The target is a DUF1436 domain-containing protein from Bacillota.

Target sequence: MDKEFYTISVYVDKDENLIGIPCGESDKYQIADIDTVFLLNAPYTDKVLENYIEKVINACYTKKHNDNVETSTIERYTKKKGFVNATRDYTMISIVKTKTNYSLMPTFNDYEKGPLAIDDDEHILPLNYQEGEMSEVIRGFIEIYLKANMFYKEKAELEAEKNNKN

Starting binder sequence: MSAEERLKEVLRRLAEVKAATYSRRRREEELEEIRRLKYEALSLIRELYGEEIALLGVGFLNGRHADEPLRVGDEVFPPWAYPSNLRR

Predicted complex (target, then binder):
């Protein structure tokens, strides 16, 4: 590994299907998403999930970020206008591999601001984590945040609809 | 110890740990304790008050969408005691 950080975004839909998006170099932002998506449909075993995460990580820096577009990869993949709108149907997990560890961080969606980091739920794993350890962290985030994100999205949609009719 | 009394204890401790570590980078041991306390609190909230209140609890315990205090018996827990982010 010759880069300091290998960052991926993992978007989890209501059925626990995954969209993984790796990063690459950007002249404008230093590091940003690349135009590549990796899909994994539920159900998946611990090993399949962990191999999938490593595959997305290993795709980092295989392309440059396209600084000539203003849209993120998730916007283009979902065909939705705006990052906040494109991510409302997902729970996002940020995973960073460094030379010494993995950092896994959940987010919680804000209807107007998009996914916001929950930095006191960050998990650190060693590079030589045992099979199932990373899967346990990811499944724990899904268990806690997926339903809650969908619940709060529904609440915000109902409130927005009510305000539009008033 | 009843679920209600345990929940009060967990919420008090969680507020203490978050307040004590508010202005600095948290160590891994502190992050682990916060996670355990949050997860135990959510489990107890679900047991006591059901799934809908537990889902609201995810926002409350992470300082998101938390406009109302959480009442546990005769004790009131304010949402501003539970922020996740330390930047101000």
């Amino acid at each position: 590994m010759d880069k300091e950080f290998y960052t991926i975004s993992v978007y989890v839909d209501k059925d626990e299907n995954l969209i993984g998006i790796p990063c690459g170099e950007s002249d404008k932002y230093q590091i940003a998403d690349i135009d590549t998506v990796f899909l994994l449909n539920a159900p998946y075993t611990d090993k399949v999930l962990e191999n999938y995460i490593e595959k997305v990580i290993n795709a980092c820096y295989t392309k440059k970020h396209n600084d000539n577009v203003e849209t993120s990869t998730i916007e283009r993949y979902t065909k939705k206008k705006g990052f906040v709108n494109a991510t409302r149907d997902y729970t996002m997990i940020s995973i960073v591999k460094t030379k010494t560890n993995y950092s896994l961080m959940p987010t919680f969606n804000d209807y107007e601001k998009g996914p916001l980091a929950i930095d006191d739920d960050e998990h650190i794993l060693p590079l030589n984590y045992q099979e199932g350890e990373m899967s346990e962290v990811i499944r724990g985030f899904i268990e806690i945040y997926l339903k809650a994100n969908m619940f709060y999205k529904e609440k915000a949609e109902l409130e927005a609809e009510k305000n539009n009719k008033n | 110890m009843s679920a209600e009394e345990r929940l009060k204890e967990v919420l008090r401790r969680l507020a203490e740990v978050k307040a004590a570590t508010y202005s600095r980078r948290r160590r891994e041991e502190e992050l682990e304790e916060i996670r355990r306390l949050k997860y135990e609190a959510l489990s107890l909230i679900r047991e006591l008050y059901g799934e809908e209140i537990a889902l609201l609890g995810v926002g409350f315990l992470n300082g998101r969408h938390a406009d109302e205090p959480l009442r546990v018996g005769d004790e009131v827990f304010p949402p501003w005691a539970y922020p996740s982010n330390l930047r101000r």

Every structure and outcome here is computed, and none comes from measurement.

## Design 1

The starting binder, the first parent, receives p.Leu56Lys, p.Val58Ile, p.Ser84Asp and p.Asn85Leu. The result is a large predicted loss, and the swaps are dropped. In the parent's third helix, Leu56 rests against target Phe151, Tyr152 and Lys155, while Val58 meets target Phe108, Ile144, Tyr145 and Ala148. Lysine may suit this largely hydrophobic surface poorly, but the design cannot be placed reliably on the target, so the cause is uncertain.

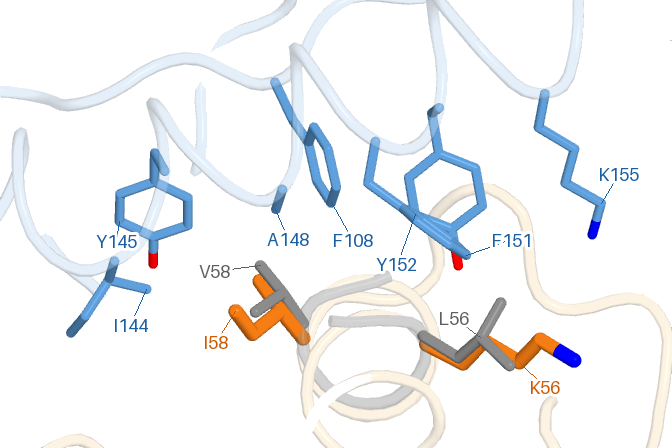
Swaps p.Val58Ile and p.Leu56Lys, with old side chains in gray, new ones in orange and target residues, including Phe108, Ile144 and Phe151, in blue. Throughout, dashed lines are the polar contacts of just the one model drawn; some don't hold up in repeat predictions, and the text doesn't count them.

## Design 2

With p.Tyr39Arg, p.Val58Ile, p.Asn62Ala and p.Asn85His, predicted affinity is lower, so the parent stays. Binder Ile58 and Ala62 keep their predecessors' partners, and His85 settles against target Asp119. The clearest loss is in the binder's second helix, where Tyr39 hydrogen-bonds to target Asp121 and packs against Ile144, whereas arginine only grazes Ile144. Tyrosine's ring and hydroxyl probably suit this boundary between nonpolar and acidic surface better.

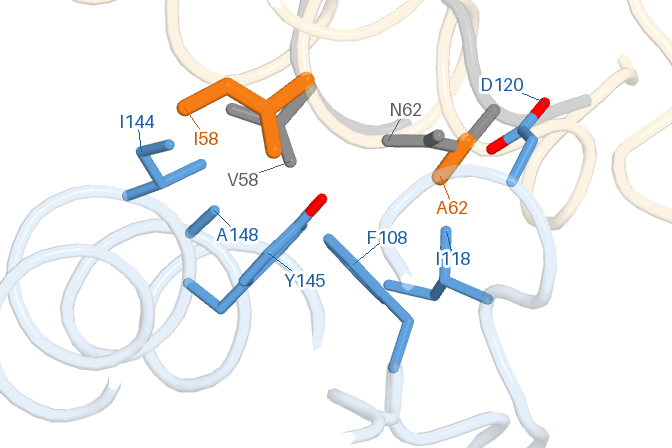
Swaps p.Val58Ile and p.Asn62Ala among target residues including Phe108, Ile118 and Ile144.

## Design 3

Combining p.Arg26Glu, p.Ile34Ser, p.Leu55Tyr and p.Asn62Asp gives a poorer predicted binder, which is set aside. Binder Tyr55 retains leucine's contacts with target Lys147, Ala148 and Phe151. The other swaps converge on target Asp120: it loses binder Arg26, is only brushed by Ser34, and now has the negative Asp62 nearby. Uncovering a carboxylate while bringing another close is a plausible cost.

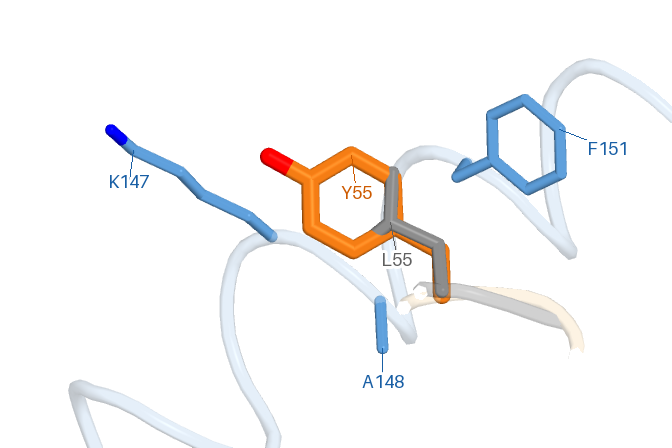
Swap p.Leu55Tyr beside target Lys147, Ala148 and Phe151.

## Design 4

The single swap p.Glu52Lys leaves predicted affinity about the same, and the parent is retained. Both side chains lie against target Phe151 from the binder's third helix. Since reversing the charge matters little, the contact probably depends on the hydrocarbon stem that glutamate and lysine share.

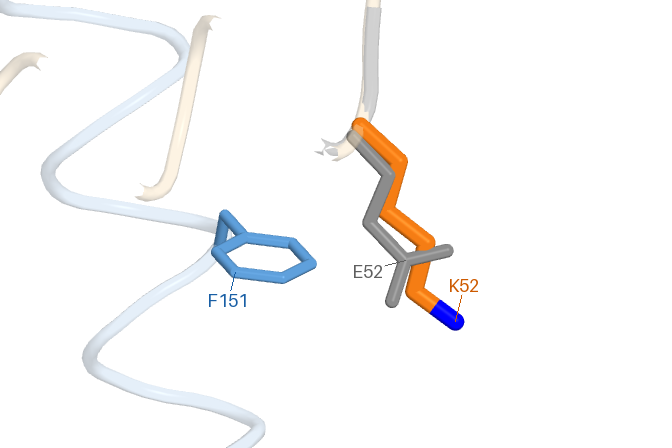
Swap p.Glu52Lys next to target Phe151.

## Design 5

This design carries p.Leu31Met, p.Leu55Val, p.Leu56Tyr and p.Gly59Leu. The predicted effect is strongly negative, and none is kept. No dependable complex emerges, leaving only the parent as a guide. Its Leu31 touches target Asp120, Leu55 and Leu56 both contact target Phe151, and Gly59 lies close to target Phe108 and Tyr152. Reshaping three neighbours on the third helix may spoil its fit against these aromatic rings.

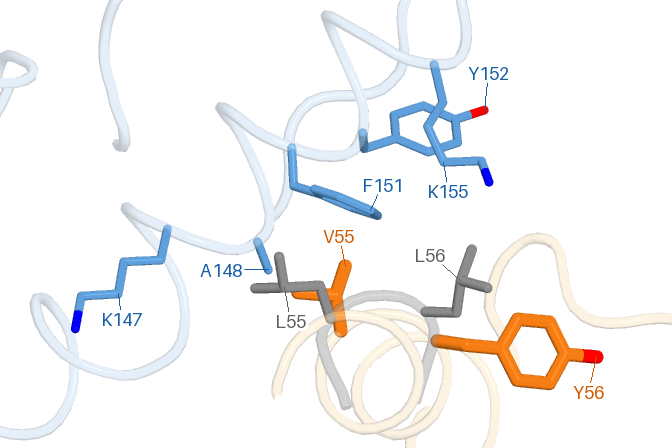
Swaps p.Leu55Val and p.Leu56Tyr with target Lys147, Ala148, Phe151, Tyr152 and Lys155.

## Design 6

Swaps p.Arg35Gln, p.Lys38Asn, p.Gly59Leu and p.Pro83Ala make a much poorer predicted binder, so the parent stands. The model finds no convincing binding position. In the parent, Arg35 hydrogen-bonds to target His123 and the Glu122 backbone, and Lys38 forms a salt bridge with target Asp120. Shorter, neutral amides probably serve this acidic loop less well, although leucine at binder position 59 may also contribute.

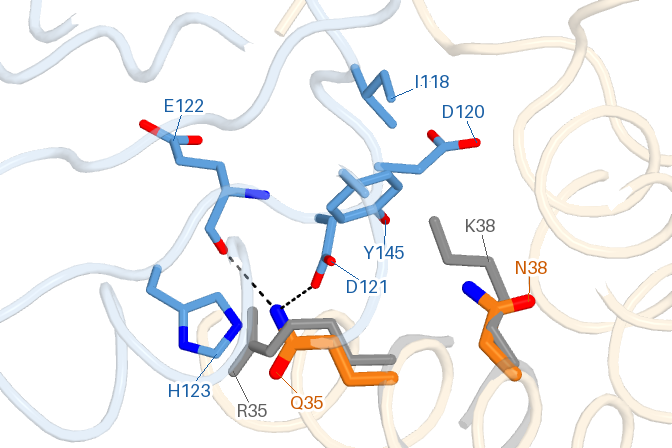
Swaps p.Arg35Gln and p.Lys38Asn near target residues including Asp120, Asp121, Glu122 and His123.

## Design 7

On its own, p.Arg64Ile brings a predicted gain, and this design becomes the parent. Arg64, in a binder loop, lies against target Phe108 and Leu116 and hydrogen-bonds to the Ala117 backbone. Isoleucine keeps both hydrophobic contacts, while binder Asn85 takes up a hydrogen bond to that backbone. A compact nonpolar side chain probably covers this patch without the cost of partly burying a charge.

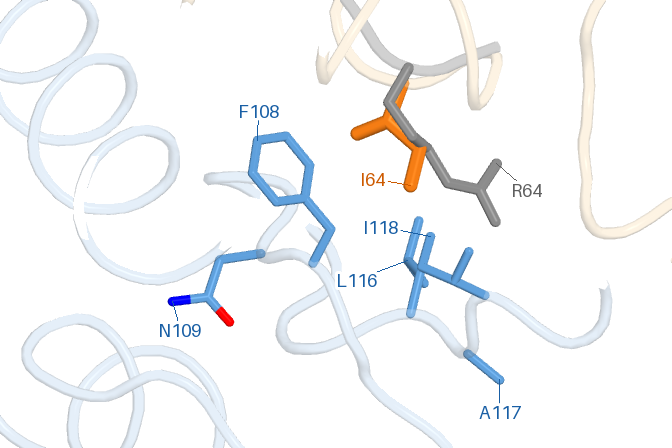
Swap p.Arg64Ile with target Phe108, Asn109, Leu116, Ala117 and Ile118.

## Design 8

After p.Leu56Val, predicted affinity is lower, and leucine stays. Valine preserves the contact with target Phe151 and the backbone hydrogen bond to Tyr152, but no longer packs against Tyr152 or Lys155. Binder Glu51 also loses its salt bridge to target Lys147, and binder Asn85 its bond to target Ala117. Valine is hydrophobic too, so leucine's reach and shape appear to matter.

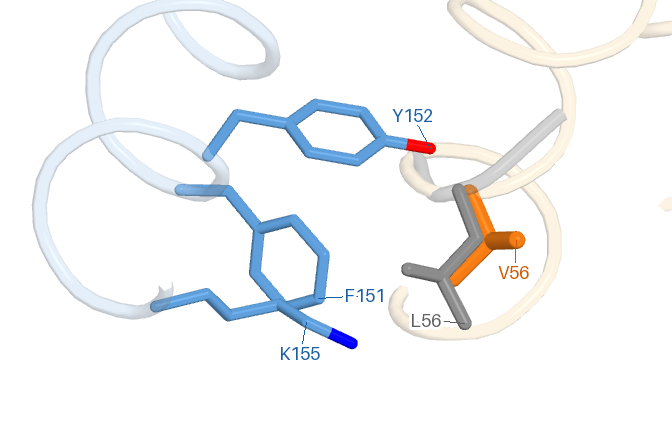
Swap p.Leu56Val facing target Phe151, Tyr152 and Lys155.

## Design 9

Here p.Lys18Leu, p.Leu56Ile, p.Ile64Arg and p.His65Arg come together. The predicted effect is negative, and the parent is unchanged. Binder Leu18 cannot make lysine's salt bridge to target Asp120, and Ile56 loses the same packing as valine. Binder Arg65 gives up histidine's contacts with target Phe108, Asn109 and Tyr152, while Arg64 undoes the earlier favorable swap. New contacts from binder Asn85 and Leu86 apparently do not compensate.

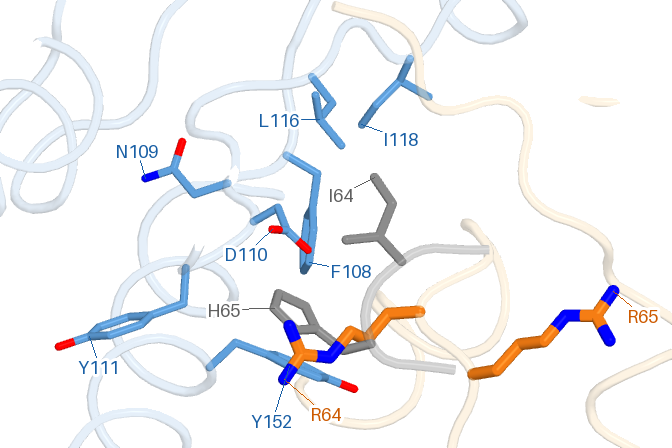
Swaps p.Ile64Arg and p.His65Arg among target residues including Phe108, Leu116 and Tyr152.

## Design 10

Introducing p.Arg35Met, p.Leu55Ala, p.Ser84Leu and p.Arg88Gly causes a large predicted loss, and the design is discarded. Its placement is too uncertain to read contacts from. By inference, methionine cannot replace binder Arg35's hydrogen bonds, and alanine covers less of target Phe151. In the binder's tail, the swaps also remove Ser84's hydroxyl near target Asp120 and Arg88's side chain from target Leu116.

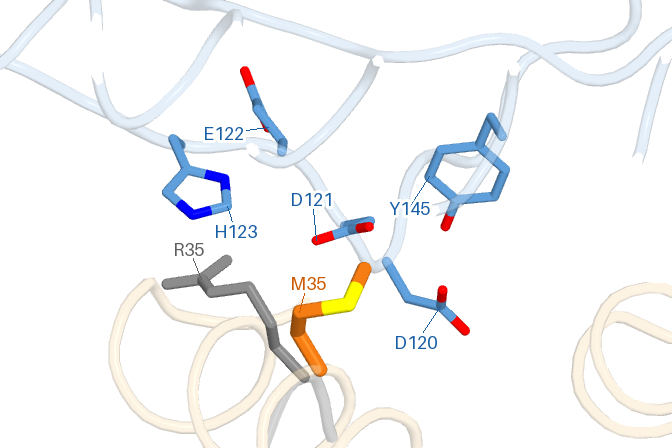
Swap p.Arg35Met, overlaid on the parent's pose, near target Asp120, Asp121, Glu122, His123 and Tyr145.

## Design 11

With p.Thr21Asp, p.Leu42Ile, p.Glu52Lys and p.Ser84Glu, predicted affinity is far lower, so the parent remains. Binder Ser84 touches target Ile118 and hydrogen-bonds to Asp120, but Glu84 makes no lasting contact, and binder Arg26 and Asn85 lose interactions too. Binder Ile42 and Lys52 both pack against the target, while Asp21 stays clear. Repulsion between Glu84 and the target's acidic loop is a reasonable, unisolated explanation.

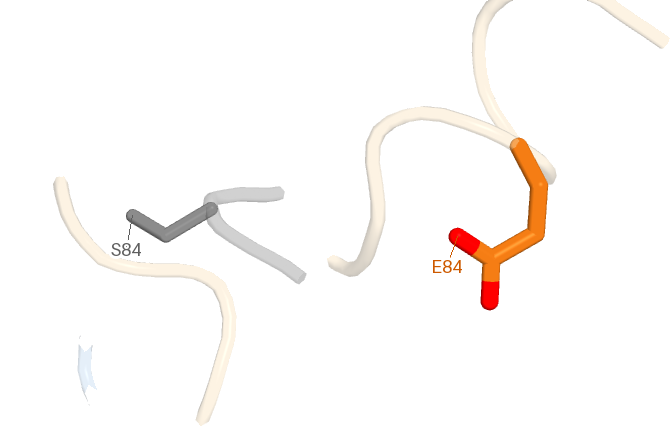
Swap p.Ser84Glu, with the parent overlaid on the new pose and no target residue near enough to draw.

## Design 12

The swaps are p.Ala54Tyr, p.Gly59Pro, p.Asn62Ser and p.His65Tyr. This is a better predicted binder, and all four pass into the new parent. Binder Pro59 packs against target Phe108 and Tyr152, which glycine hardly reaches. Binder Ser62 keeps the contact with target Ile118, Tyr54 skims target Glu143 and Ile144, and Tyr65 retains only target Tyr152 of histidine's partners. Elsewhere, binder Lys38 gains a hydrogen bond to target Tyr145, while Ser84 loses its contacts. Proline's compact ring may fill a gap beside the aromatic residues, but the gain belongs to the set.

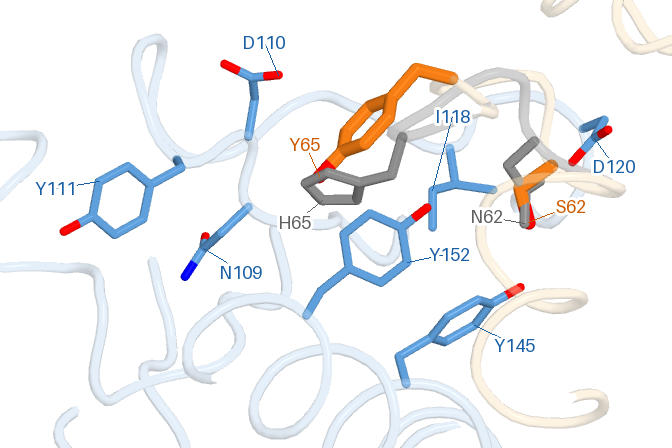
Swaps p.His65Tyr and p.Asn62Ser with target residues including Asp110, Ile118 and Tyr152.

## Design 13

Adding p.Tyr22Glu, p.Ser23Asp, p.Gly57Ala and p.Pro79Ile has a positive predicted effect, and the design becomes the parent. None of these positions touches the target consistently, before or after, so their contacts do not explain the result. Elsewhere, binder Arg35 gains a salt bridge to target Asp121, and binder Tyr65 gains packing against target Phe108 and a hydrogen bond to Asp110, although other interactions lapse. The effect may be indirect: alanine, for example, generally stabilizes a helix better than glycine.

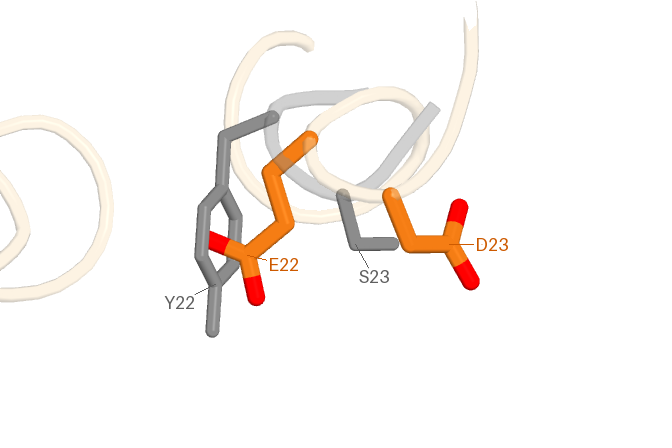
Swaps p.Tyr22Glu and p.Ser23Asp, with no target residue within drawing range.

## Design 14

The lone swap p.Ile64Asp produces a large predicted loss and is rejected. Aspartate abandons isoleucine's contacts with target Phe108 and Leu116, probably because a short, charged side chain prefers water to this nonpolar patch. The disturbance spreads, with binder Lys18, Arg25 and Arg35 each losing an interaction with the target's acidic loop.

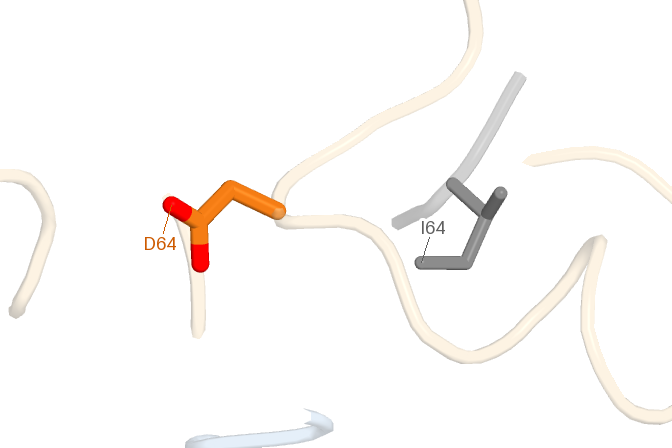
Swap p.Ile64Asp, with the parent superimposed on the new pose and no target residue close enough to show.

## Design 15

Together, p.Arg35Glu, p.Glu52Leu, p.Leu56Lys and p.Leu61Lys give a far poorer predicted binder, and the parent is kept. No trustworthy arrangement of the two chains is found. Binder Glu35 would put a negative charge where arginine pairs with target Asp121, and Lys56 again replaces leucine beside target Phe151 and Tyr152. Either could be costly, but their effects cannot be separated.

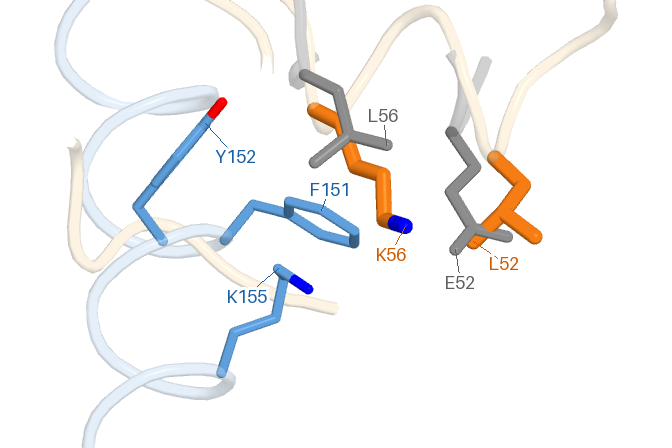
Swaps p.Leu56Lys and p.Glu52Leu, overlaid on the parent's pose, beside target Phe151, Tyr152 and Lys155.

## Design 16

For p.Leu31Tyr, p.Leu42Val, p.Ile64Phe and p.Arg87His, the predicted effect is strongly negative, and nothing is carried forward. The modelled complex is unreliable. In the parent, Leu31 lies against target Asp120 and Glu122, and Ile64 against target Phe108 and Leu116. Rigid aromatic rings may be too bulky at one or both sites, though neither swap is tested alone.

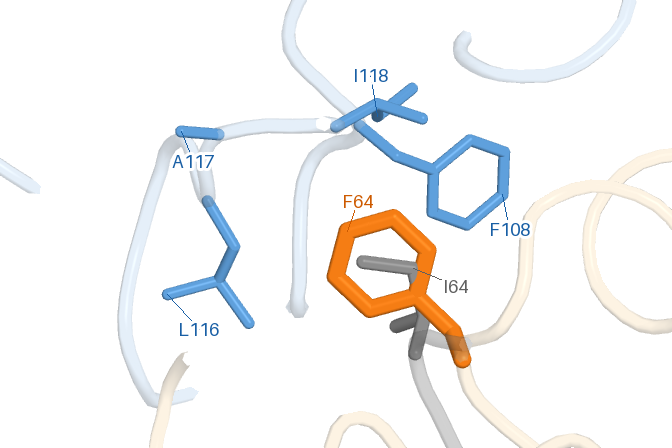
Swap p.Ile64Phe with target Phe108, Leu116, Ala117 and Ile118.

## Design 17

Swaps p.Lys18His, p.Glu52Met, p.Leu56Glu and p.Arg88Pro lower predicted affinity, leaving the parent in place. Binder Glu56 gains a salt bridge to target Lys155 but stops packing against Tyr152. Binder His18 offers target Asp120 a hydrogen bond in place of a salt bridge, while Met52 still touches target Phe151 and Pro88 stays off the interface. The new charge pair seems a poor exchange for what leucine and lysine provide.

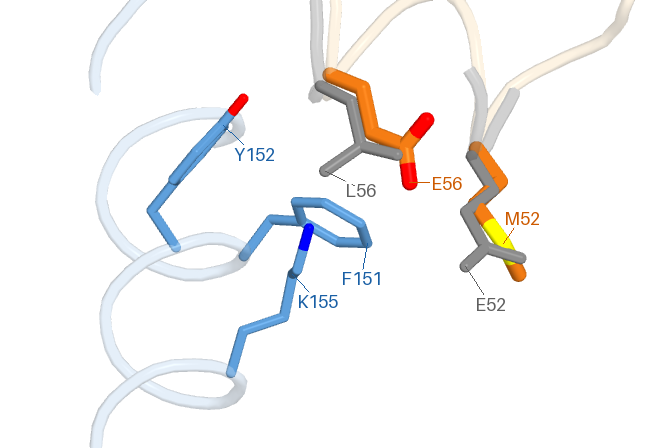
Swaps p.Leu56Glu and p.Glu52Met near target Phe151, Tyr152 and Lys155.

## Design 18

This design combines p.Glu28Leu, p.Glu52Trp, p.Ile64Glu and p.Tyr65Ile. Predicted affinity is much lower, and the swaps are dropped. Binder Leu28 rests on target Ile124 and Trp52 on target Phe151, but binder positions 64 and 65 both disengage, giving up contacts with target Phe108, Asp110, Leu116 and Tyr152. The same acidic-loop interactions disappear as in design 14, suggesting that a carboxylate at position 64 is again a major cause.

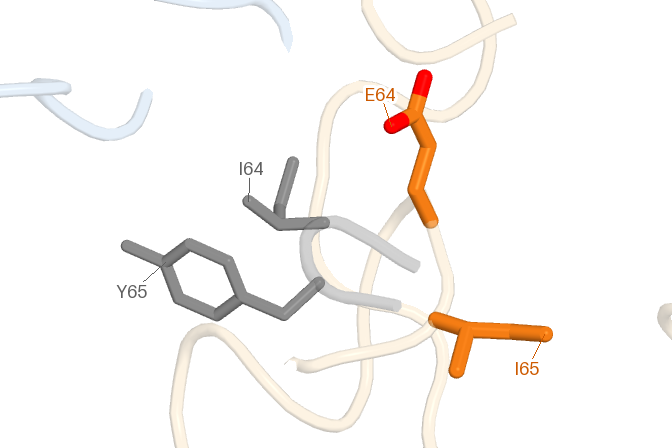
Swaps p.Tyr65Ile and p.Ile64Glu, with the parent overlaid on the new pose and no target residue near enough to draw.

## What the target wants

Design 13 is the best overall, a far better predicted binder than the start, with a confidently modelled interface. It carries the swaps of designs 7, 12 and 13.

Final binder sequence: MSAEERLKEVLRRLAEVKAATEDRRRREEELEEIRRLKYEALSLIRELYGEEIYLLAVPFLSGIYADEPLRVGDEVFPIWAYPSNLRR

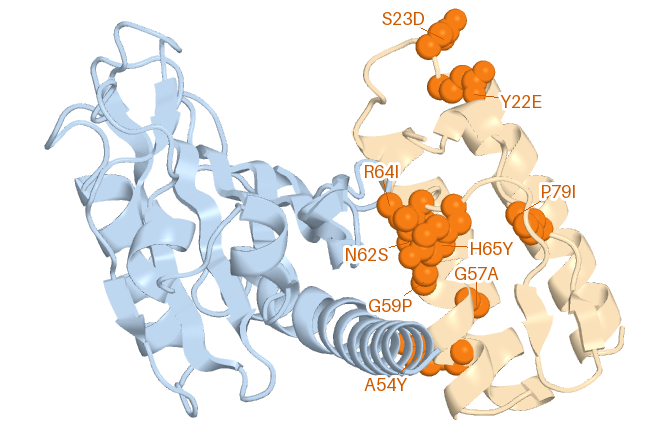
The whole final complex, with the target in pale blue, the binder in pale orange and side chains that differ from the start as orange spheres.

The predictions favor positive charges and hydrogen-bond donors around the target's acidic loop, Asp119 to Glu122. Binder Lys18, Arg25, Arg26, Arg35 and Lys38 supply salt bridges there, supported by Leu31, Ile34 and Tyr39.

On the target's hydrophobic surface, they favor closely fitting nonpolar side chains. Binder Leu55, Leu56 and Val58 cover the target helix from Ile144 to Lys155, binder Pro59 and Tyr65 meet target Phe108 and Tyr152, and binder Ile64 spans target Phe108 and Leu116. Single swaps support leucine at 56 and isoleucine at 64 most directly, while position 52 tolerates either charge.

The clearest things to avoid in the binder are a charge at 64, especially an acid, and shortening Leu56. Combined swaps also argue, less certainly, against charging position 56, replacing Arg35, placing acids at 62 or 84, and putting aromatic rings at 31 or 64.